Designing a minibinder against a Cytophagales thioredoxin domain protein

The target is a thioredoxin domain-containing protein from Cytophagales, and the sequence used may be just one domain of it. Its site consists mostly of loops, flanked by charged residues on helices.

Target: MKLKKLLIFTSLIVGMAACGPKQMKNAPAFTFENVAGKKQSLTDFKGKYVLLHFWTTACRSCRKDFPKIEEYYGEIKGKEFELVAINVGEGLKASEKFQKKFGLTFPMLGDVQGVTEDLYNLEAFPTNVFIAPDGKIIRTIVGPVIDKNQVEVVINQHKKKG

Starting binder, 92 residues: MSWEEKLRELERVLEEEFRVLRRLVSPEDAEYLRAMFEEMVNYLKRAQNGREAERALRKLYRRQMEEVEEINNPEVERRFVRVFEQARRIFR

Here is the predicted structure of the unmutated complex.
């Protein structure tokens, strides 16, 4: 049998069940340094839709996707939306390297101790977590988010419910 | 063996293995293999006992073997499996 391992890791769907009570949870808090050495917290982005992009240098698609991510970030960044890339378990030099290599303009934070892996139940990379302006998680996508339409669909769906 | 001594032993095993692996793959794939080895060391630095180490190694095995399989080289795959077996022995 030559089937590649199909590991369908479905991240726990928080707030996705249509038949139950609201299932949205507050995003776990964090404070990490960015590549300039400045501390930033999740609450610094309150009032915006936030996409947390969790990545590592051992993740092939993570490294190759940065140019596409920068492209759509340049199209949709502003008062309503922020993207925050969080490197999991590596030093800030890894983030600095790729920031310089690809000219990345979104915040890049270092979770040097790897604490977000448990806090956000990260099973695979990349993992993308959408957070509403009130700080609640509205969607988790295990896998790439490399197209502005993927971002806009999530945001627009939340606005319709809200 | 102290946890620091275990980490030094792991680093020796990984360095020996990387010398072989880098000759079996492209330079780009060698960079991914090095990143995976660094990731393993970092996870085991954070682990404080054998149970935590085993949990970390199981998670890394699942994640890293997916990346290694994309290299499409059975010898590299076999060597990665042995690396994880050796890591388990060191941290048990």
């Amino acid at each position: 049998m030559k089937l590649k391992k199909l590991l369908i890791f479905t991240s726990l769907i928080v707030g996705m069940a249509a038949c139950g009570p609201k299932q949205m949870k507050n995003a776990p808090a964090f404070t990490f340094e960015n590549v300039a050495g400045k501390k930033q917290s999740l609450t610094d982005f309150k009032g915006k839709y936030v996409l947390l992009h969790f990545w590592t240098t051992a993740c092939r698609s993570c490294r190759k996707d940065f140019p596409k991510i920068e492209e759509y970030y340049g199209e949709i960044k502003g008062k309503e939306f922020e993207l925050v890339a969080i490197n999991v378990g590596e030093g800030l030099k890894a983030s600095e390297k790729f920031q310089k290599k690809f000219g990345l303009t979104f915040p890049m934070l270092g979770d040097v101790q790897g604490v977000t892996e448990d806090l956000y139940n990260l099973e695979a990379f990349p993992t993308n977590v959408f957070i509403a302006p009130d700080g609640k998680i509205i969607r988790t996508i295990v896998g790439p988010v490399i197209d502005k339409n993927q971002v806009e669909v999530v945001i627009n769906q939340h606005k319709k419910k809200g | 063996m102290s946890w620091e001594e275990k980490l030094r032993e792991l680093e020796r095993v990984l360095e020996e293995e990387f010398r072989v692996l880098r000759r079996l793959v492209s330079p780009e794939d060698a960079e991914y293999l090095r990143a995976m080895f660094e990731e393993m060391v970092n996870y085991l630095k954070r682990a404080q006992n054998g149970r935590e180490a085993e949990r970390a190694l199981r998670k890394l095995y699942r994640r890293q073997m997916e990346e290694v399989e994309e290299i499409n080289n059975p010898e590299v795959e076999r060597r990665f499996v042995r690396v994880f077996e050796q890591a388990r022995r060191i941290f048990r």

All structures and binding effects described here were computed, and none was measured. The binder's second helix reached from the target's Arg60 and Arg63 across to Gln113, while its third helix met the target's Arg60, Glu117 and Phe125. Each design was built on the current lead and compared with it. Substitutions always refer to the binder.

The first design combined Y32F, R62F and E67S. Tyr32 had rested against target Arg60 and Arg63, Glu67 had formed a salt bridge and backbone hydrogen bond with Arg60, and Arg62 had no lasting partner. Predicted binding was greatly reduced. Phe32 lay against target Ala58 and Arg60, while Ser67 only grazed Arg60. Losing the acid beside that arginine plausibly contributed.

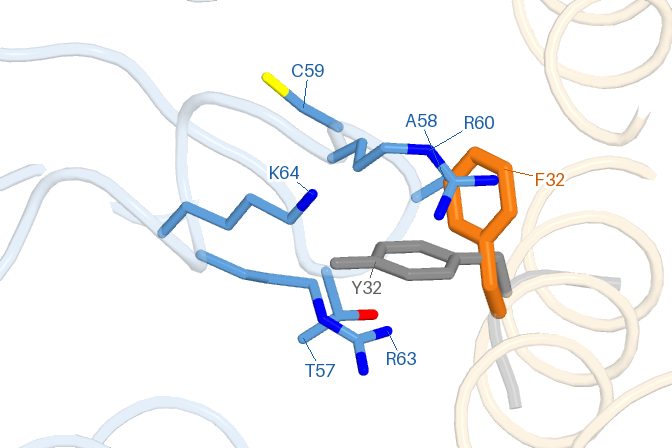
Y32F near target Ala58, Arg60 and Arg63, with the old side chain gray, the new one orange and target residues blue. These views use one predicted model apiece and draw its polar contacts as dashes; the discussion ignores those that don't recur across predictions.

Next came E31D, R58S and E70V. Glu31 had paired with target Arg63 and Glu70 with target Arg60, while Arg58 made no persistent contact. The modelled interface improved, and this became the current lead. Asp31 kept its salt bridge and Val70 leaned on Arg60, perhaps against the hydrocarbon part of its side chain. No single substitution could be credited.

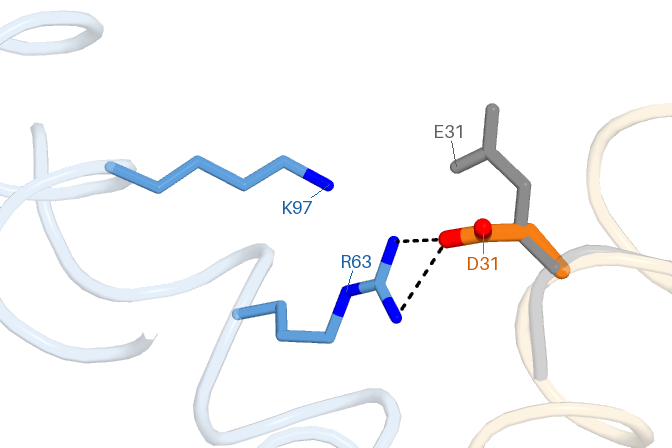
E31D with target Arg63 and Lys97.

E28P, R62K and R63K followed. Glu28 had bridged to target Lys64, Arg62 was free, and the binder's Arg63 had engaged target Glu117 and Phe125. This design was far less likely to bind, by the model, and could not be placed reliably. Proline can disrupt a helix, but that explanation remained a guess.

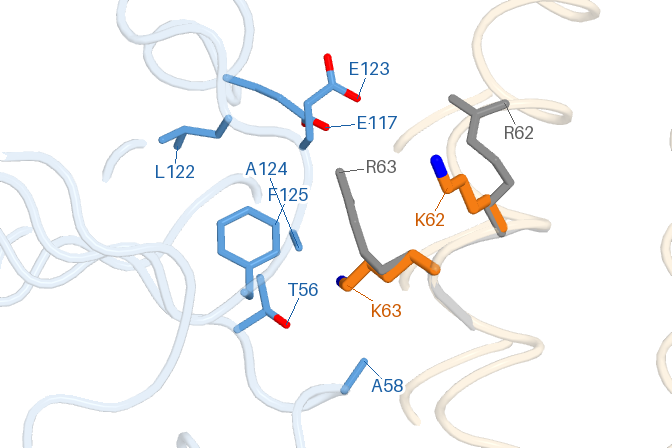
R63K and R62K, overlaid on the earlier design's pose, near target Glu117, Glu123 and Phe125.

Another design paired R62K with E28D and D29E, altering the acids that bridged to target Lys64 and Arg60, respectively. The result was a large predicted loss. Neither new acid held a partner, and the binder's Glu67 lost its polar bonds to Arg60. The charges were conserved, so side-chain length probably mattered.

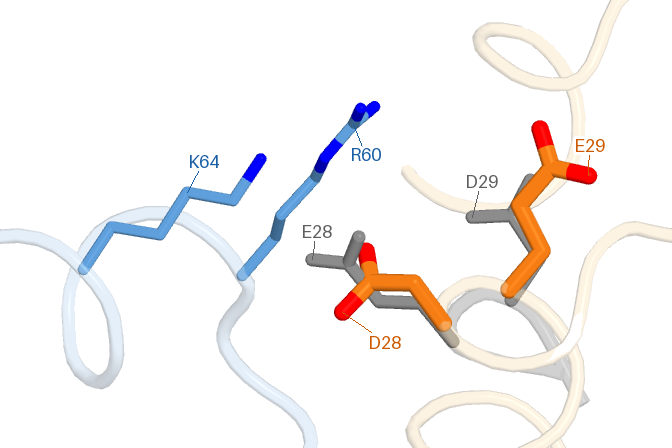
D29E and E28D with target Arg60 and Lys64.

Y32M, N42E and R62L replaced the tyrosine beside target Arg60 and Arg63, an asparagine brushing target Gly89, and the unpartnered arginine. The modelled interface deteriorated sharply. With no dependable pose, there were no contacts to explain why.

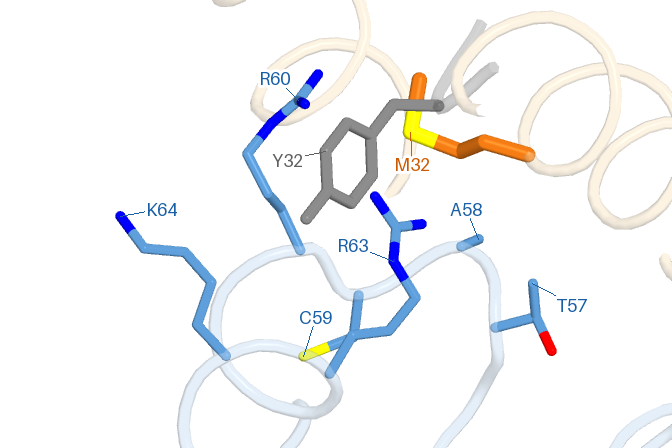
Y32M near target Ala58, Arg60 and Arg63.

A35L enlarged an alanine that sat against target Thr57 and Ala58. On its own, it was predicted to diminish binding severely, and the binder's placement became uncertain. The helix likely passed too close to this loop to accommodate leucine.

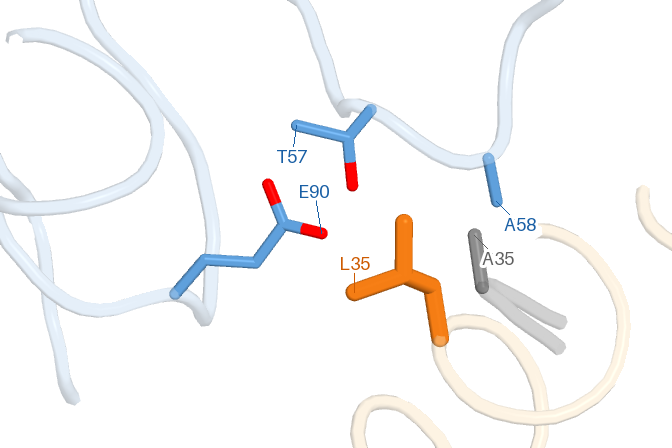
A35L with target Thr57, Ala58 and Glu90.

E39I changed a glutamate that only skimmed target Thr56 and Ala58. Predicted binding was improved, making this the current lead. Ile39 settled against target Gly89 and Glu90, and the binder's Glu38 gained a hydrogen bond to the Gly91 backbone, despite lying near the like-charged Glu90. Exchanging an acid for a hydrophobic side chain probably let the helix sit more snugly on this loop.

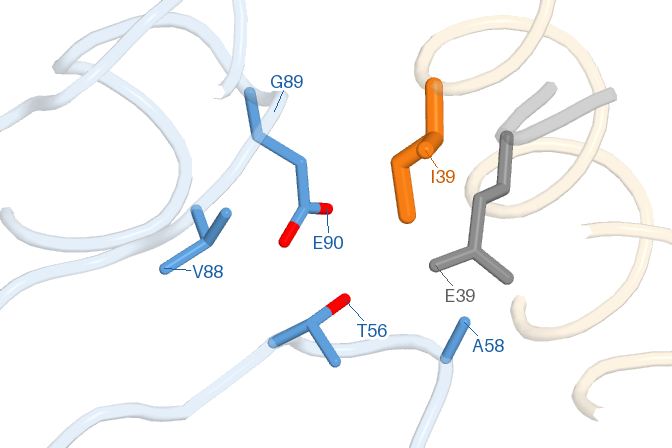
E39I among target Thr56, Gly89 and Glu90.

R63I removed the binder arginine that bridged to target Glu117, hydrogen-bonded to the Glu123 backbone and touched Phe125. Predicted binding was essentially unchanged, so the current lead stayed. Ile63 nestled against Glu123 and Phe125. Binder Arg46 and Lys59 gained salt bridges to Glu117 and Glu123, respectively, while Tyr43 lost its hydrogen bond to Glu117. These gains and losses may have cancelled.

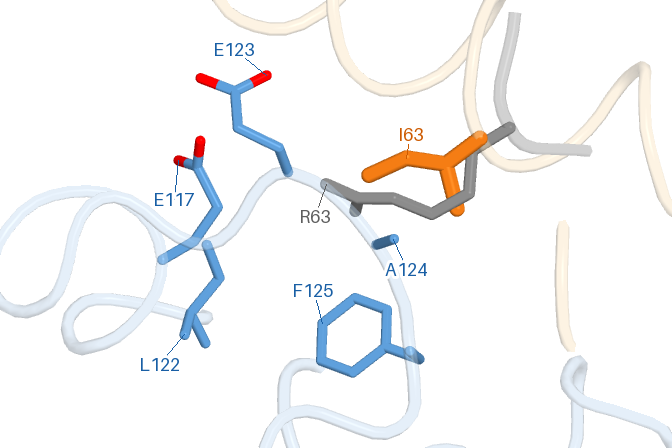
R63I with target Glu117, Glu123 and Phe125.

R63I was then combined with Y43M and A56L. Tyr43 had spanned target Val88, Gly89, Gln113 and Gly114 and hydrogen-bonded to Glu117, whereas Ala56 had no regular contact. This gave a predicted gain, and all three were carried forward. Met43 lay against Glu117, Leu56 grazed it, and Ile63 covered target Glu123, Ala124 and Phe125. Binder Arg46 and Arg55 both bridged to Glu117, perhaps with easier access once the tyrosine was gone. Since R63I alone had been neutral, the gain apparently needed at least one of its companions.

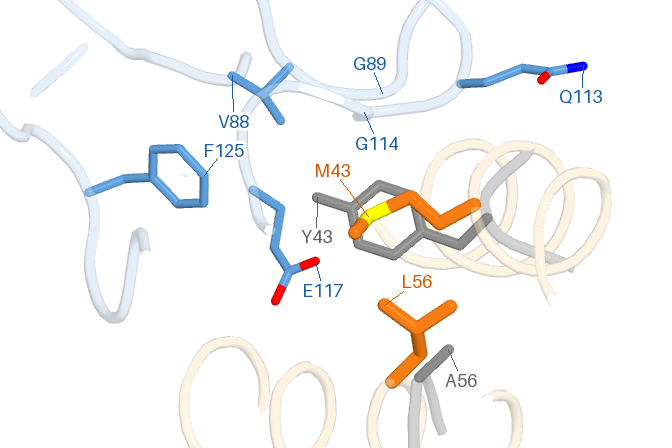
Y43M and A56L near target Gly89, Gln113 and Glu117.

D29E, R55K and L56H altered the aspartate paired with target Arg60, the arginine paired with target Glu117, and the leucine beside it. Predicted binding fell steeply. Lys55 switched to target Asp118 and His56 hydrogen-bonded to Glu117, but Glu29 again lost Arg60, a possible cause.

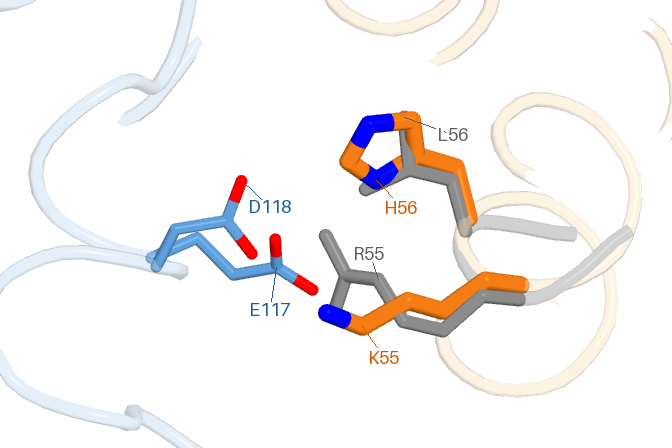
R55K and L56H with target Glu117 and Asp118.

D29R, V70F and I71L all changed residues around target Arg60, which Asp29 bridged, Val70 leaned on and Ile71 brushed. By the model, binding became much less likely, and no trustworthy pose emerged. Placing a positive charge beside that arginine may have been repulsive.

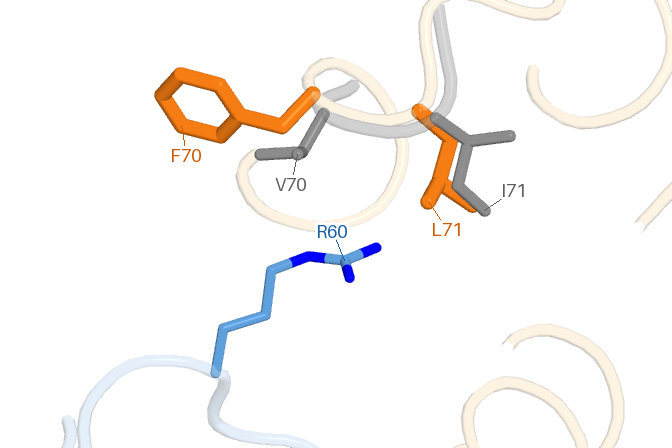
V70F and I71L, overlaid on the earlier design's pose, beside target Arg60.

Y32I, I39V and K59I came next. Tyr32 had contacted target Ala58, Arg60 and Arg63, and Ile39 target Thr56, Gly89 and Glu90. Lys59 had bridged to target Glu117 and Glu123 and hydrogen-bonded to the Leu122 backbone. The modelled interface deteriorated greatly. Ile32 no longer reached Arg63, Val39 missed Thr56, and Ile59 merely rested on Glu117. Shorter side chains and the missing charge probably shared the cost.

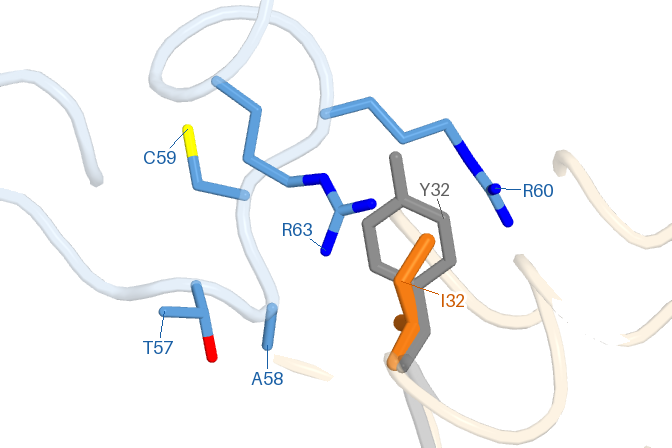
Y32I with target Ala58, Arg60 and Arg63.

Y32R, R55A and L56M changed the same tyrosine, along with the arginine bridging target Glu117 and the leucine grazing it. A large predicted loss followed. Arg32 hydrogen-bonded to the target's Ala58 backbone but brought positive charge close to its Arg60 and Arg63, and the binder's Asp31 lost its salt bridge. Ala55 and Met56 held no partners. Charge matching seemingly suffered at both ends of the site.

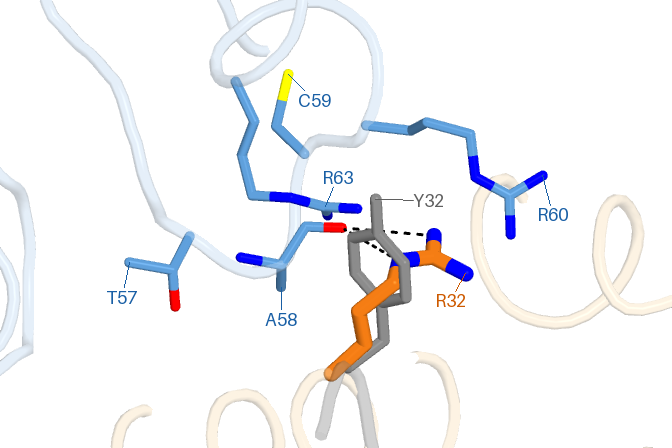
Y32R with target Ala58, Arg60 and Arg63.

In the design with M36L, N42Y and I71Y, the original Met36 and Ile71 had lightly touched target Ala58 and Arg60, respectively. Asn42 had hydrogen-bonded to the target's Gly89 backbone and contacted Val112. The combination was predicted to diminish binding strongly and left the pose unresolved. The tyrosines may have been too bulky.

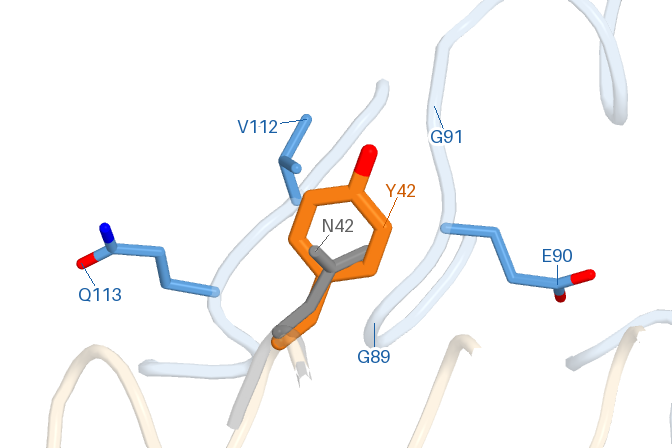
N42Y, overlaid on the earlier design's pose, near target Gly89 and Val112.

Y32T, E38S and E67L replaced the tyrosine against the target's arginines, the glutamate bonded to its Gly91 backbone, and the glutamate gripping its Arg60. Predicted binding was heavily reduced, with no credible placement. Removing so much contact at once was a plausible cause, though individual effects could not be separated.

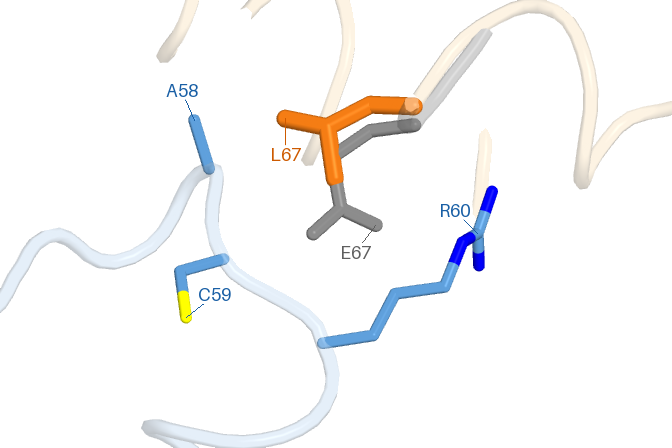
E67L, overlaid on the earlier design's pose, near target Ala58, Cys59 and Arg60.

D29E was also tried alone, lengthening the acid paired with target Arg60 by one methylene. This design was far less likely to bind, by the model. Glu29 failed to hold the salt bridge, suggesting that aspartate's geometry mattered as well as its charge. This substitution could have accounted for much of the predicted loss in the earlier designs containing it.

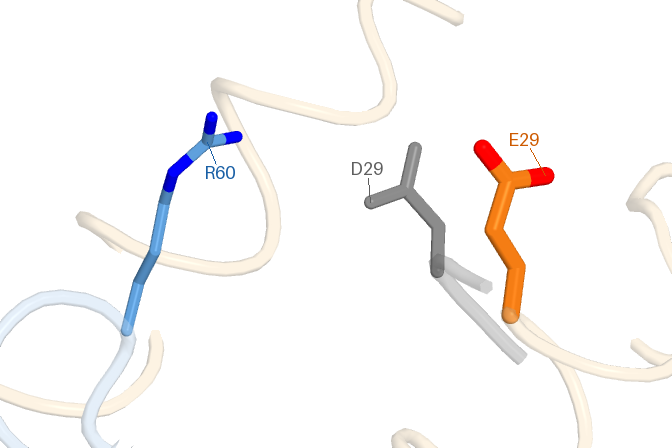
D29E beside target Arg60.

R46F, R55E and L56M removed both binder arginines bridging target Glu117, plus the leucine skimming it. Arg46 had also hydrogen-bonded to the target backbone at Gln113 and Gly114. The modelled interface deteriorated badly. Phe46 rested on target Val112 and Gln113, Glu55 and Met56 found no partners, and the binder's Glu38 lost its hold on the target. A ring could not supply arginine's hydrogen bonds, and an added acid probably suited this acidic patch poorly.

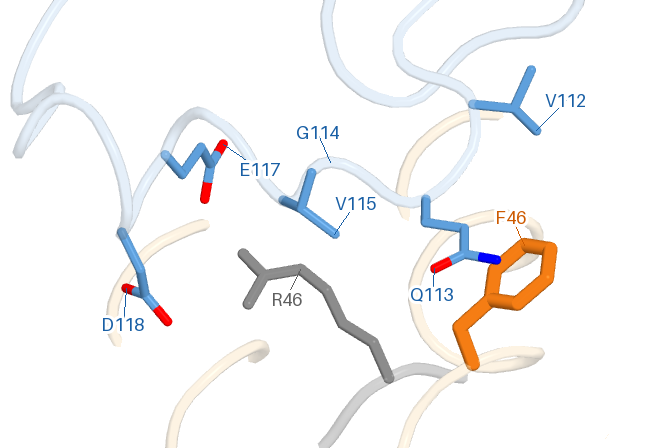
R46F with target Val112, Gln113, Gly114 and Glu117.

The best design overall carried E31D, E39I, Y43M, A56L, R58S, R63I and E70V. Its predicted binding was greatly improved over the start, and its interface was modelled with confidence.

Final binder: MSWEEKLRELERVLEEEFRVLRRLVSPEDADYLRAMFEIMVNMLKRAQNGREAERLLSKLYRIQMEEVEVINNPEVERRFVRVFEQARRIFR

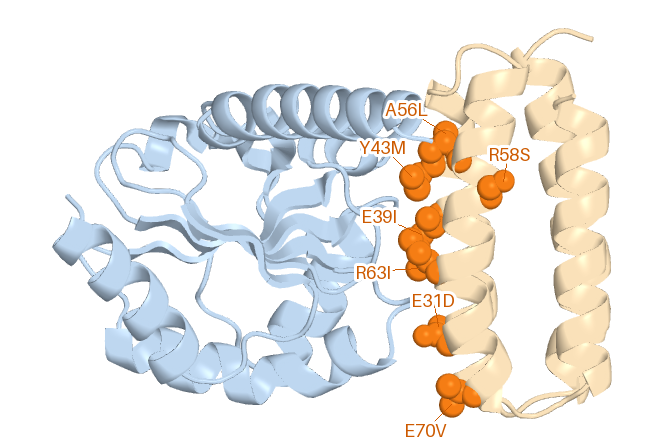
The final complex, with the target pale blue, the binder pale orange and side chains that differ from the start as orange spheres.

The predictions favored a binder that matched the site's oppositely charged ends. At the basic end, Asp29 and Glu67 paired with target Arg60, and Asp31 with target Arg63 and Lys97, while Tyr32 and Val70 provided packing. At the acidic end, Arg46, Arg55, Lys59 and Arg62 met target Glu117 or Glu123, with Met43 against Glu117 and Ile63 against Phe125. Between them, the model preferred a small Ala35 and a hydrophobic Ile39, with Glu38 and Asn42 hydrogen-bonding to the target's loop backbone.

The clearest things to avoid, by these predictions, were leucine at binder position 35 and glutamate at 29, each tested alone. Replacing Tyr32 or Glu67, adding positive charge near target Arg60, and stripping basic residues from around target Glu117 and Glu123 without compensation also accompanied large predicted losses, though only in combination with other substitutions.